Designing a minibinder for a UspA family universal stress protein

The target is a nucleotide-binding universal stress protein of the UspA family, from Desulfuromonadales.

Target sequence: MKRPLKILVPIDFSGYSLETLRFALSFTDLFQASYLLLHVVASGDVEAFSNLGGESENLSRHREEGRAGLEAMARREEERHPGLSITTRIGSGIPFKEICRVADEECCDLIVIGTHGRTGLSHLLIGSTAERVVQLASCPVLSIKPNVL

Starting binder sequence: MLYTGEFFFTDERSELLYETLKEALEEAKKEDIDDDYIKYLLEIAKRMFDVLENKPKSVRFEVERRERRRR

Folding the sequences together gives this model.
């Protein structure tokens, strides 16, 4: 018995990642798919003593905000397209590593990731993360660049 | 609007994707598809399927975005 294709979509809450999500969700009009939305809270700090108190609380707040944002995004998309299967997950650490780790852990069949984050951020954005994911993922990767012109 | 994309193959965990795309493309052949939105999705699916069938490292594509009309 064939199960729905499990598609991982990394989200950084930029307009580009939202368009990437919309693109990935369209596949449910062709085949059965379930979606896992992943936001990685980037850790600027390796392990320092400072993660014992105030920094730990700030990380918890950023993780909670990310969780709430992903859930709201999922709910909004489910309202637009009843029947979607969307779950959400927050990771912490280095984005490309966490994306690949979660894809393995969750047995994802495909990663759909934006190749370019031009939502007013600098040019070392989601594009460099996408390159590393392509190099390291152990499942197929579909990279897209929405709204090119 | 154009989407530019690239699909990258791996030998790992590709079997379900291959079977899923194959089934979708086979089902599409049974009908005379007249919906531009569905044709756009099938074009993307075909590009991915070709990579999985012939196993090049990747394929690039450009497609004009089509949107589903809601009722």
């Amino acid at each position: 018995m064939k199960r729905p294709l499990k598609i991982l979509v990394p989200i950084d809450f930029s307009g580009y990642s939202l368009e990437t999500l919309r693109f990935a969700l369209s596949f449910t009009d062709l085949f059965q798919a379930s979606y896992l939305l992943l936001h990685v809270v980037a850790s600027g700090d390796v392990e320092a003593f400072s993660n014992l108190g105030g920094e730990s609380e700030n990380l918890s707040r950023h993780r909670e905000e990310g969780r709430a944002g992903l859930e709201a995004m999922a709910r909004r998309e489910e309202e637009r397209h009843p029947g979607l299967s969307i779950t959400t997950r927050i990771g912490s650490g280095i984005p490309f590593k966490e994306i690949c780790r979660v894809a393995d852990e969750e047995c994802c069949d495909l990663i759909v990731i934006g190749t370019h984050g031009r939502t007013g951020l600098s040019h070392l954005l989601i594009g460099s993360t996408a390159e590393r994911v392509v190099q390291l993922a152990s499942c197929p990767v579909l990279s897209i660049k929405p709204n090119v012109l | 609007m154009l989407y530019t994309g690239e699909f990258f193959f791996t030998d790992e965990r590709s079997e379900l994707l291959y079977e899923t795309l194959k089934e979708a493309l086979e089902e599409a052949k049974k009908e005379d598809i007249d919906d531009d939105y569905i044709k756009y999705l099938l074009e993307i699916a075909k590009r991915m399927f070709d990579v999985l069938e012939n196993k090049p490292k990747s394929v690039r594509f450009e497609v004009e975005r089509r949107e589903r009309r809601r009722r």

All structures and binding effects described here are computed predictions, not measurements.

Is R13S+M48W a gain, a loss or a wash against the starting design, our first parent? A large predicted loss. In the parent, binder loop residue R13 forms a salt bridge with target D104 and hydrogen bonds to target S138 and the backbone of A103 and C108. M48, in the binder's second helix, rests against target F27. Neither replacement keeps a lasting contact. Serine lacks arginine's reach and charge, and tryptophan may fit poorly where flexible methionine sits, so either change could be responsible.

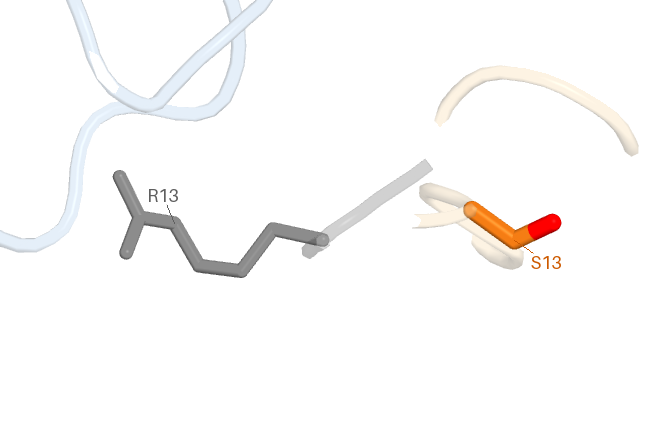
R13S is shown with the parent laid onto the variant's pose, the old side chain gray and the new one orange; target residues, blue in close-ups, are too distant to appear. These views use one predicted model apiece and draw its polar contacts as dashes; the discussion ignores those that don't recur across predictions.

Does F7Y+R68K cost us anything in binding? Yes, predicted binding falls sharply, and the variant cannot be placed reliably on the target. F7, on the parent's first strand, lies against target P140, V141 and L142, while R68 in its tail hydrogen bonds to target H81. Tyrosine may push a hydroxyl into a nonpolar patch, and lysine may not reproduce arginine's bond.

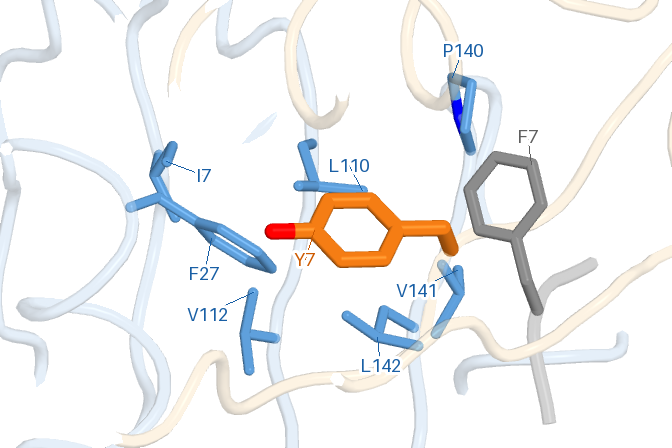
F7Y is shown near target P140, V141 and L142, with the variant laid onto the parent's pose.

How does E12D+L41P change binding? It erodes predicted binding. Shortening binder loop residue E12 leaves it only grazing target S138. In the second helix, L41 touches target S26 and L30, whereas proline touches S26 and F27. Some contacts appear elsewhere, but binder Y37 loses its hydrogen bond to target D29. Proline cannot donate a backbone hydrogen bond, so it may distort the helix.

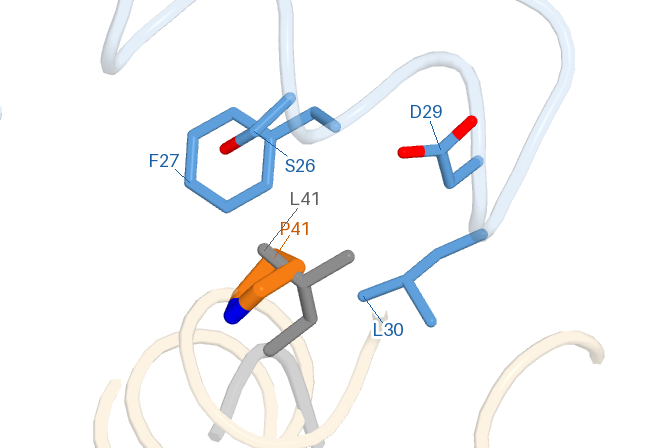
L41P is shown with target S26, F27, D29 and L30.

Would T10M+I44F likely compromise the binder's hold? Yes, severely by prediction, and no dependable bound structure emerges. The parent's loop residue T10 sits against target C139 and P140, and I44 in its second helix meets target F23 and F27. Both replacements are larger and hydrophobic, which suggests that extra nonpolar surface is of little use unless its shape fits.

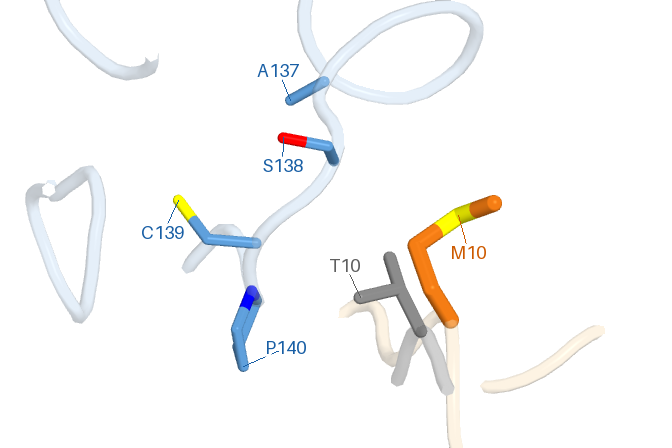
T10M is shown with target A137, S138, C139 and P140.

True or false: E6Y+F8Y+T10M would cost the binder some of its binding? True, the predicted loss is large, and the binder's placement becomes uncertain. In the parent, E6 and F8 pair backbone to backbone with target S143 and V141, joining the two strands, and F8's ring touches target V134. Tyrosines could make the same backbone bonds, so side-chain fit is a likelier problem. T10M recurs, but again with other changes.

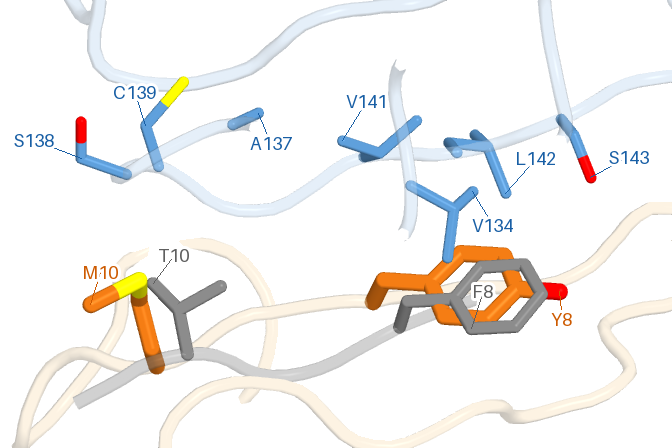
F8Y and T10M are shown with target residues including V134, C139, V141 and S143.

A quick check on R13W+L17N+A45I: gain, loss or wash? A heavy predicted loss, with no convincing docked arrangement. Tryptophan cannot supply binder R13's salt bridge. L17, in the first helix, covers target L5 and P140, a nonpolar surface that probably suits asparagine poorly. A45, in the second helix, only brushes target L30 and may lack room for isoleucine.

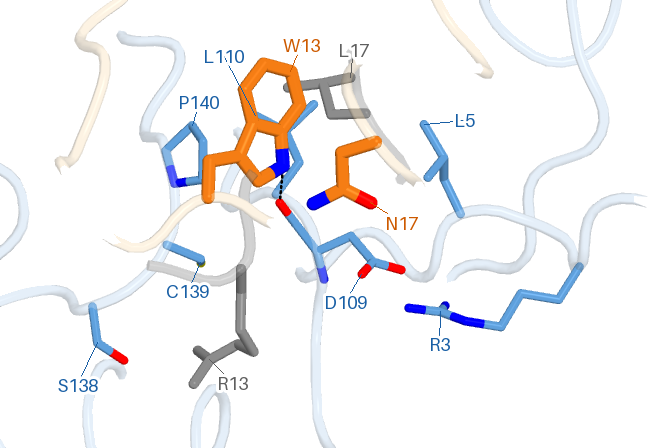
R13W and L17N are shown with target residues including L5, D109, S138 and P140.

Does Y3D+M48W cost us any binding? Yes, a great deal is predicted to go, and where the binder sits is unclear. Y3, on the parent's first strand, lies against target F23 and P146, which a small, charged aspartate would probably cover poorly. M48W has now appeared in two large losses, making it suspect, although neither isolates it.

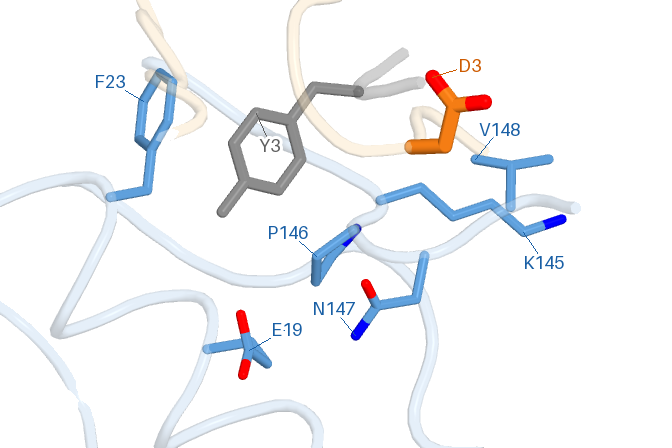
Y3D is shown near target E19, F23 and P146, with the variant laid onto the parent's pose.

Briefly, what does M1S+I44Y do to binding? It greatly weakens predicted binding and leaves the pose unresolved. The parent's first residue, M1, touches target N147, and serine offers less surface there. At binder position 44, tyrosine brings a rigid ring and a hydroxyl, which may fit target F23 and F27 less well than compact isoleucine.

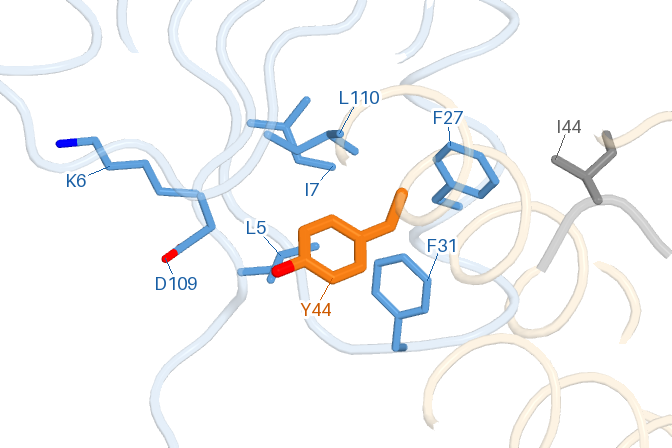
I44Y is shown near target L5, I7, F27 and F31, with the variant laid onto the parent's pose.

Would F8W+I44E likely loosen the binder's hold? Yes, the expected hold is far weaker, with no trustworthy pose. Tryptophan enlarges the binder ring beside target V134, while glutamate puts a charge where the parent meets target F23 and F27. Burying a charge without a partner is usually costly, though the tryptophan may contribute too.

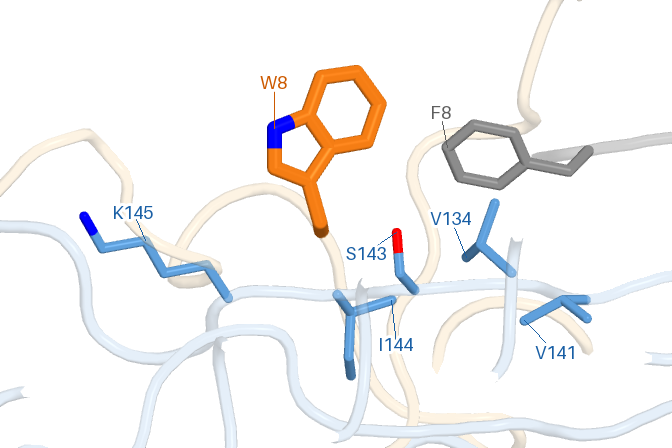
F8W is shown near target V134, V141 and S143, with the variant laid onto the parent's pose.

True or false: D11E+E12K+R70H would cost some binding? True, predicted binding drops steeply, and the complex is poorly defined. In the parent's loops, D11 has no lasting target contact, E12 touches target S138, and R70 sits near the like charge of target R80. These sparse contacts do not explain so large a loss.

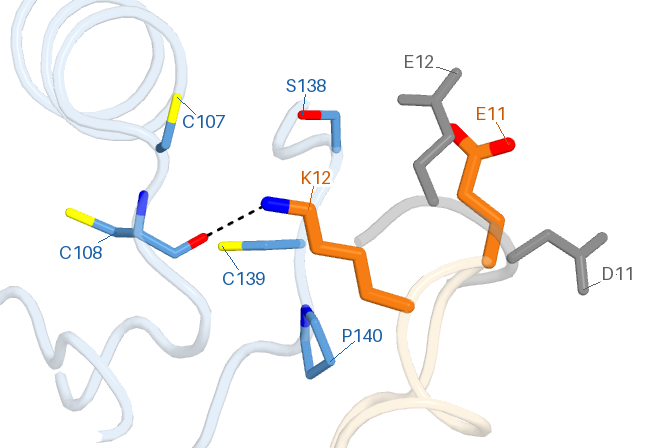
E12K and D11E are shown with target C107, C108, S138, C139 and P140.

Is E6L+Y40I+F61I a gain, a loss or a wash? A large predicted loss. Binder position 6 gives up its backbone bonds to target S143 and touches target L142 instead. I40, in the second helix, meets target F23 more fully than tyrosine does, while position 61, on the second strand, loses target L142. The binder shifts, and its Y3 replaces T4 as the backbone partner of target K145. The strand pairing seems to slip, which may outweigh the new contacts.

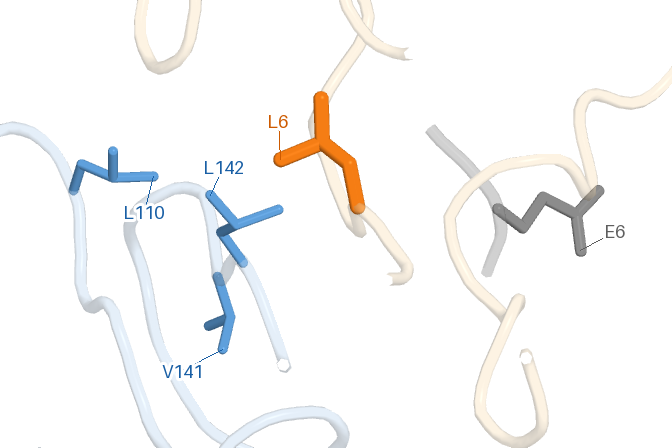
E6L is shown near target L110, V141 and L142, with the parent laid onto the variant's pose.

Does G5I+T10H cost us anything in binding? No, it gains predicted binding. G5, on the binder's first strand, has no side chain and only skims target S143 and I144. Isoleucine reaches target F23 and L142, plausibly filling a hydrophobic gap, and its branched shape suits a strand. In the loop, histidine lies against target S138 and C139, where threonine meets C139 and P140. Binder T4 also gains a hydrogen bond to target N147, and binder M48 meets target L142 as F61 leaves it. Neither change can take sole credit, and both carry forward in the new parent.

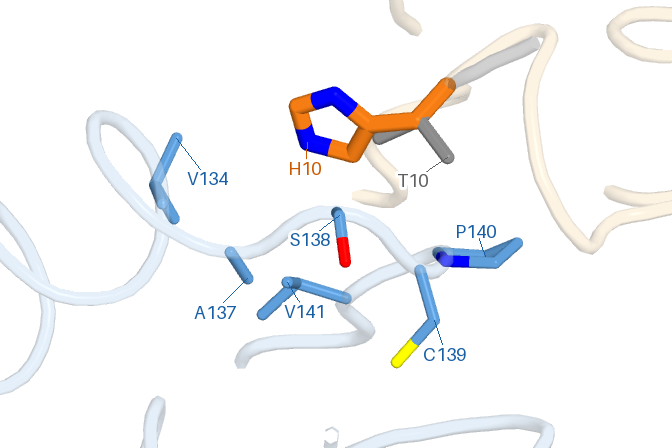
T10H is shown with target residues including A137, S138, C139 and P140.

How does Y3F+E6N affect binding? It sharply erodes predicted binding, leaving no reliable placement. In this parent, Y3 hydrogen bonds to target E19 and touches target F23, I144 and P146. Phenylalanine keeps the ring but lacks the hydroxyl for such a bond. Asparagine is a weak strand former and may unsettle binder position 6, which pairs with target S143.

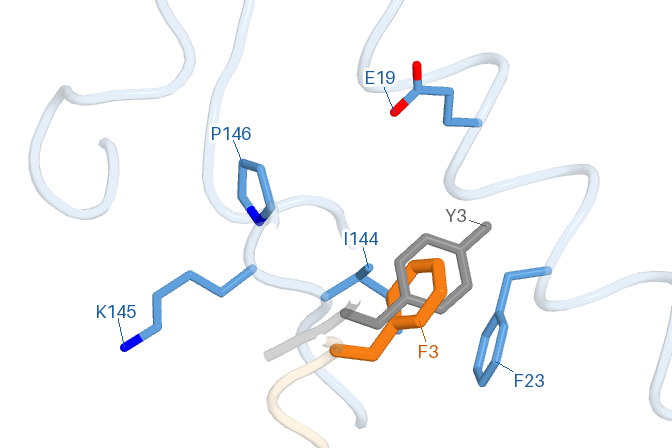
Y3F is shown with target E19, F23, I144, K145 and P146.

Would A24V+Y40F+P56T likely compromise the hold? Unlikely; it is predicted to tighten. A24, in the binder's first helix, scarcely reaches target L30, whereas valine contacts both L30 and F31. Binder F40 settles against target F23, which Y40 only grazes. Loop position 56 makes no lasting target contact before or after. Fuller coverage of the target's hydrophobic surface is a plausible cause, although the changes are not separated, and the earlier Y40I variant reaches F23 too without an overall gain. All three changes pass into the new parent.

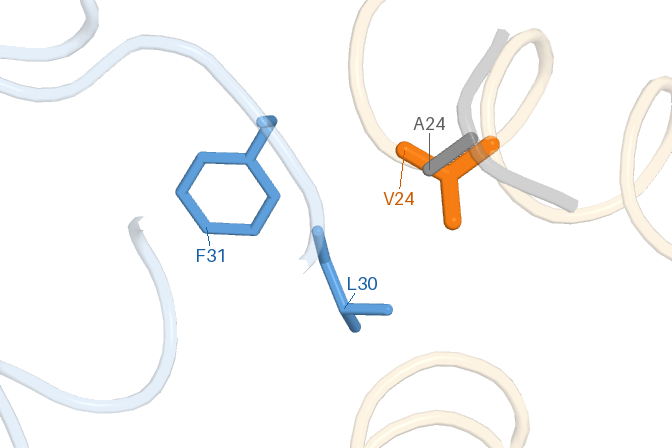
A24V is shown with target L30 and F31.

True or false: F7Y+E23Q+R65E would cost the binder some binding? True, the computed loss is large. Binder position 7 loses target P140 and L142. Two salt bridges also disappear, from first-helix E23 to target K2 and from tail residue R65 to target E19. Glutamine removes one charge, and glutamate reverses the other, possibly causing repulsion. F7Y again accompanies a loss, but its share is unknown.

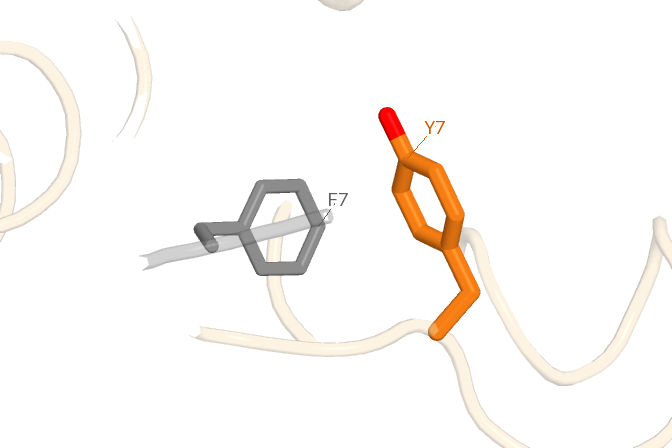
F7Y is shown with the parent laid onto the variant's pose and no target residue near enough to draw.

A quick check on L16N+Y18R: gain, loss or wash? A predicted wash, so the parent stays. L16, in the binder's first helix, lies against target K2, R3 and L5. Asparagine trades that packing for a hydrogen bond to target D109, and binder L17 loses its contact with target L5. The new bond may roughly repay the lost packing. Binder position 18 has no steady partner on the target either way.

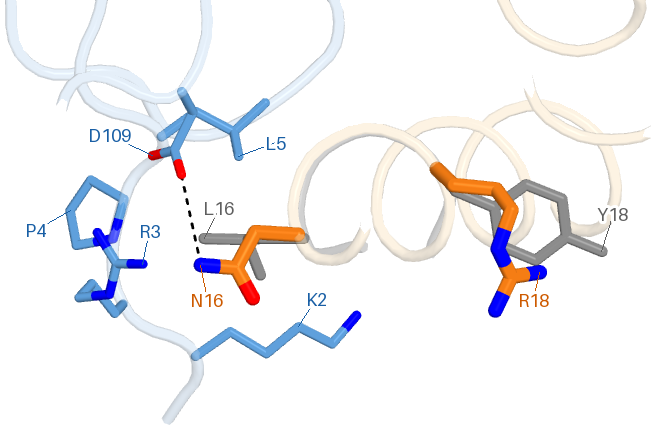
L16N and Y18R are shown with target K2, R3, P4, L5 and D109.

Does L16N+V59I cost us anything? No clear cost; predicted binding holds about level, and the parent is kept. Binder N16 again exchanges packing for a bond to target D109, while position 59, on the second strand, makes no lasting target contact with either side chain. A similar result alongside a different change supports the idea of an even trade at position 16.

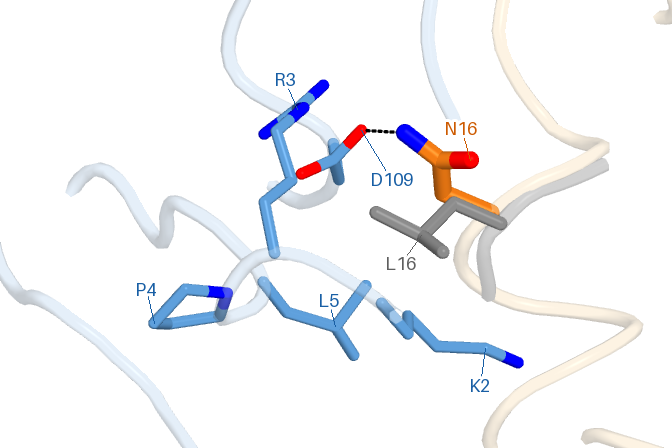
L16N is shown with target K2, R3, P4, L5 and D109.

The best design overall carries G5I+T10H+A24V+Y40F+P56T. It is predicted to bind far better than the start, and its interface is modelled with confidence.

Final binder sequence: MLYTIEFFFHDERSELLYETLKEVLEEAKKEDIDDDYIKFLLEIAKRMFDVLENKTKSVRFEVERRERRRR

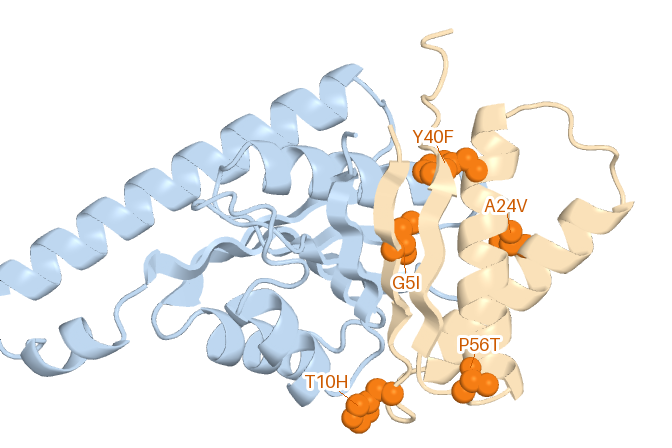
The final complex is shown with the target pale blue, the binder pale orange and the side chains that differ from the start as orange spheres.

The predictions favor a binder strand paired with the target's strand, the backbones of binder L2, T4, E6 and F8 bonding to target N147, K145, S143 and V141, respectively. Along it they favor nonpolar side chains: I5 against target F23 and L142, F7 against target P140 and L142, and F8 against target V134. Binder Y3 supplies both a ring for packing and a hydrogen bond to target E19.

On the binder's helices, the predictions favor well-fitted hydrophobic side chains, with V24, F40, L41, L42, I44 and M48 covering target F23, F27, L30 and F31, and binder L17 covering target L5 and P140. Polar contacts surround this core. Binder R13, E23, R65 and R68 form salt bridges with target D104, K2, E19 and D29, respectively, and binder H10 bonds to the backbone of target A137. Binder position 16 accepts leucine or asparagine.

Because every variant combines changes, the warnings are inferences. The predictions disfavor variants that shift the strand pairing, put proline in the second helix, remove the salt bridges of binder R13, E23 or R65, add polarity at binder positions 7, 17 or 44, or place large rings at 44 or 48. They lean toward keeping these contacts intact and adding modest hydrophobic bulk where a small residue falls just short of the target.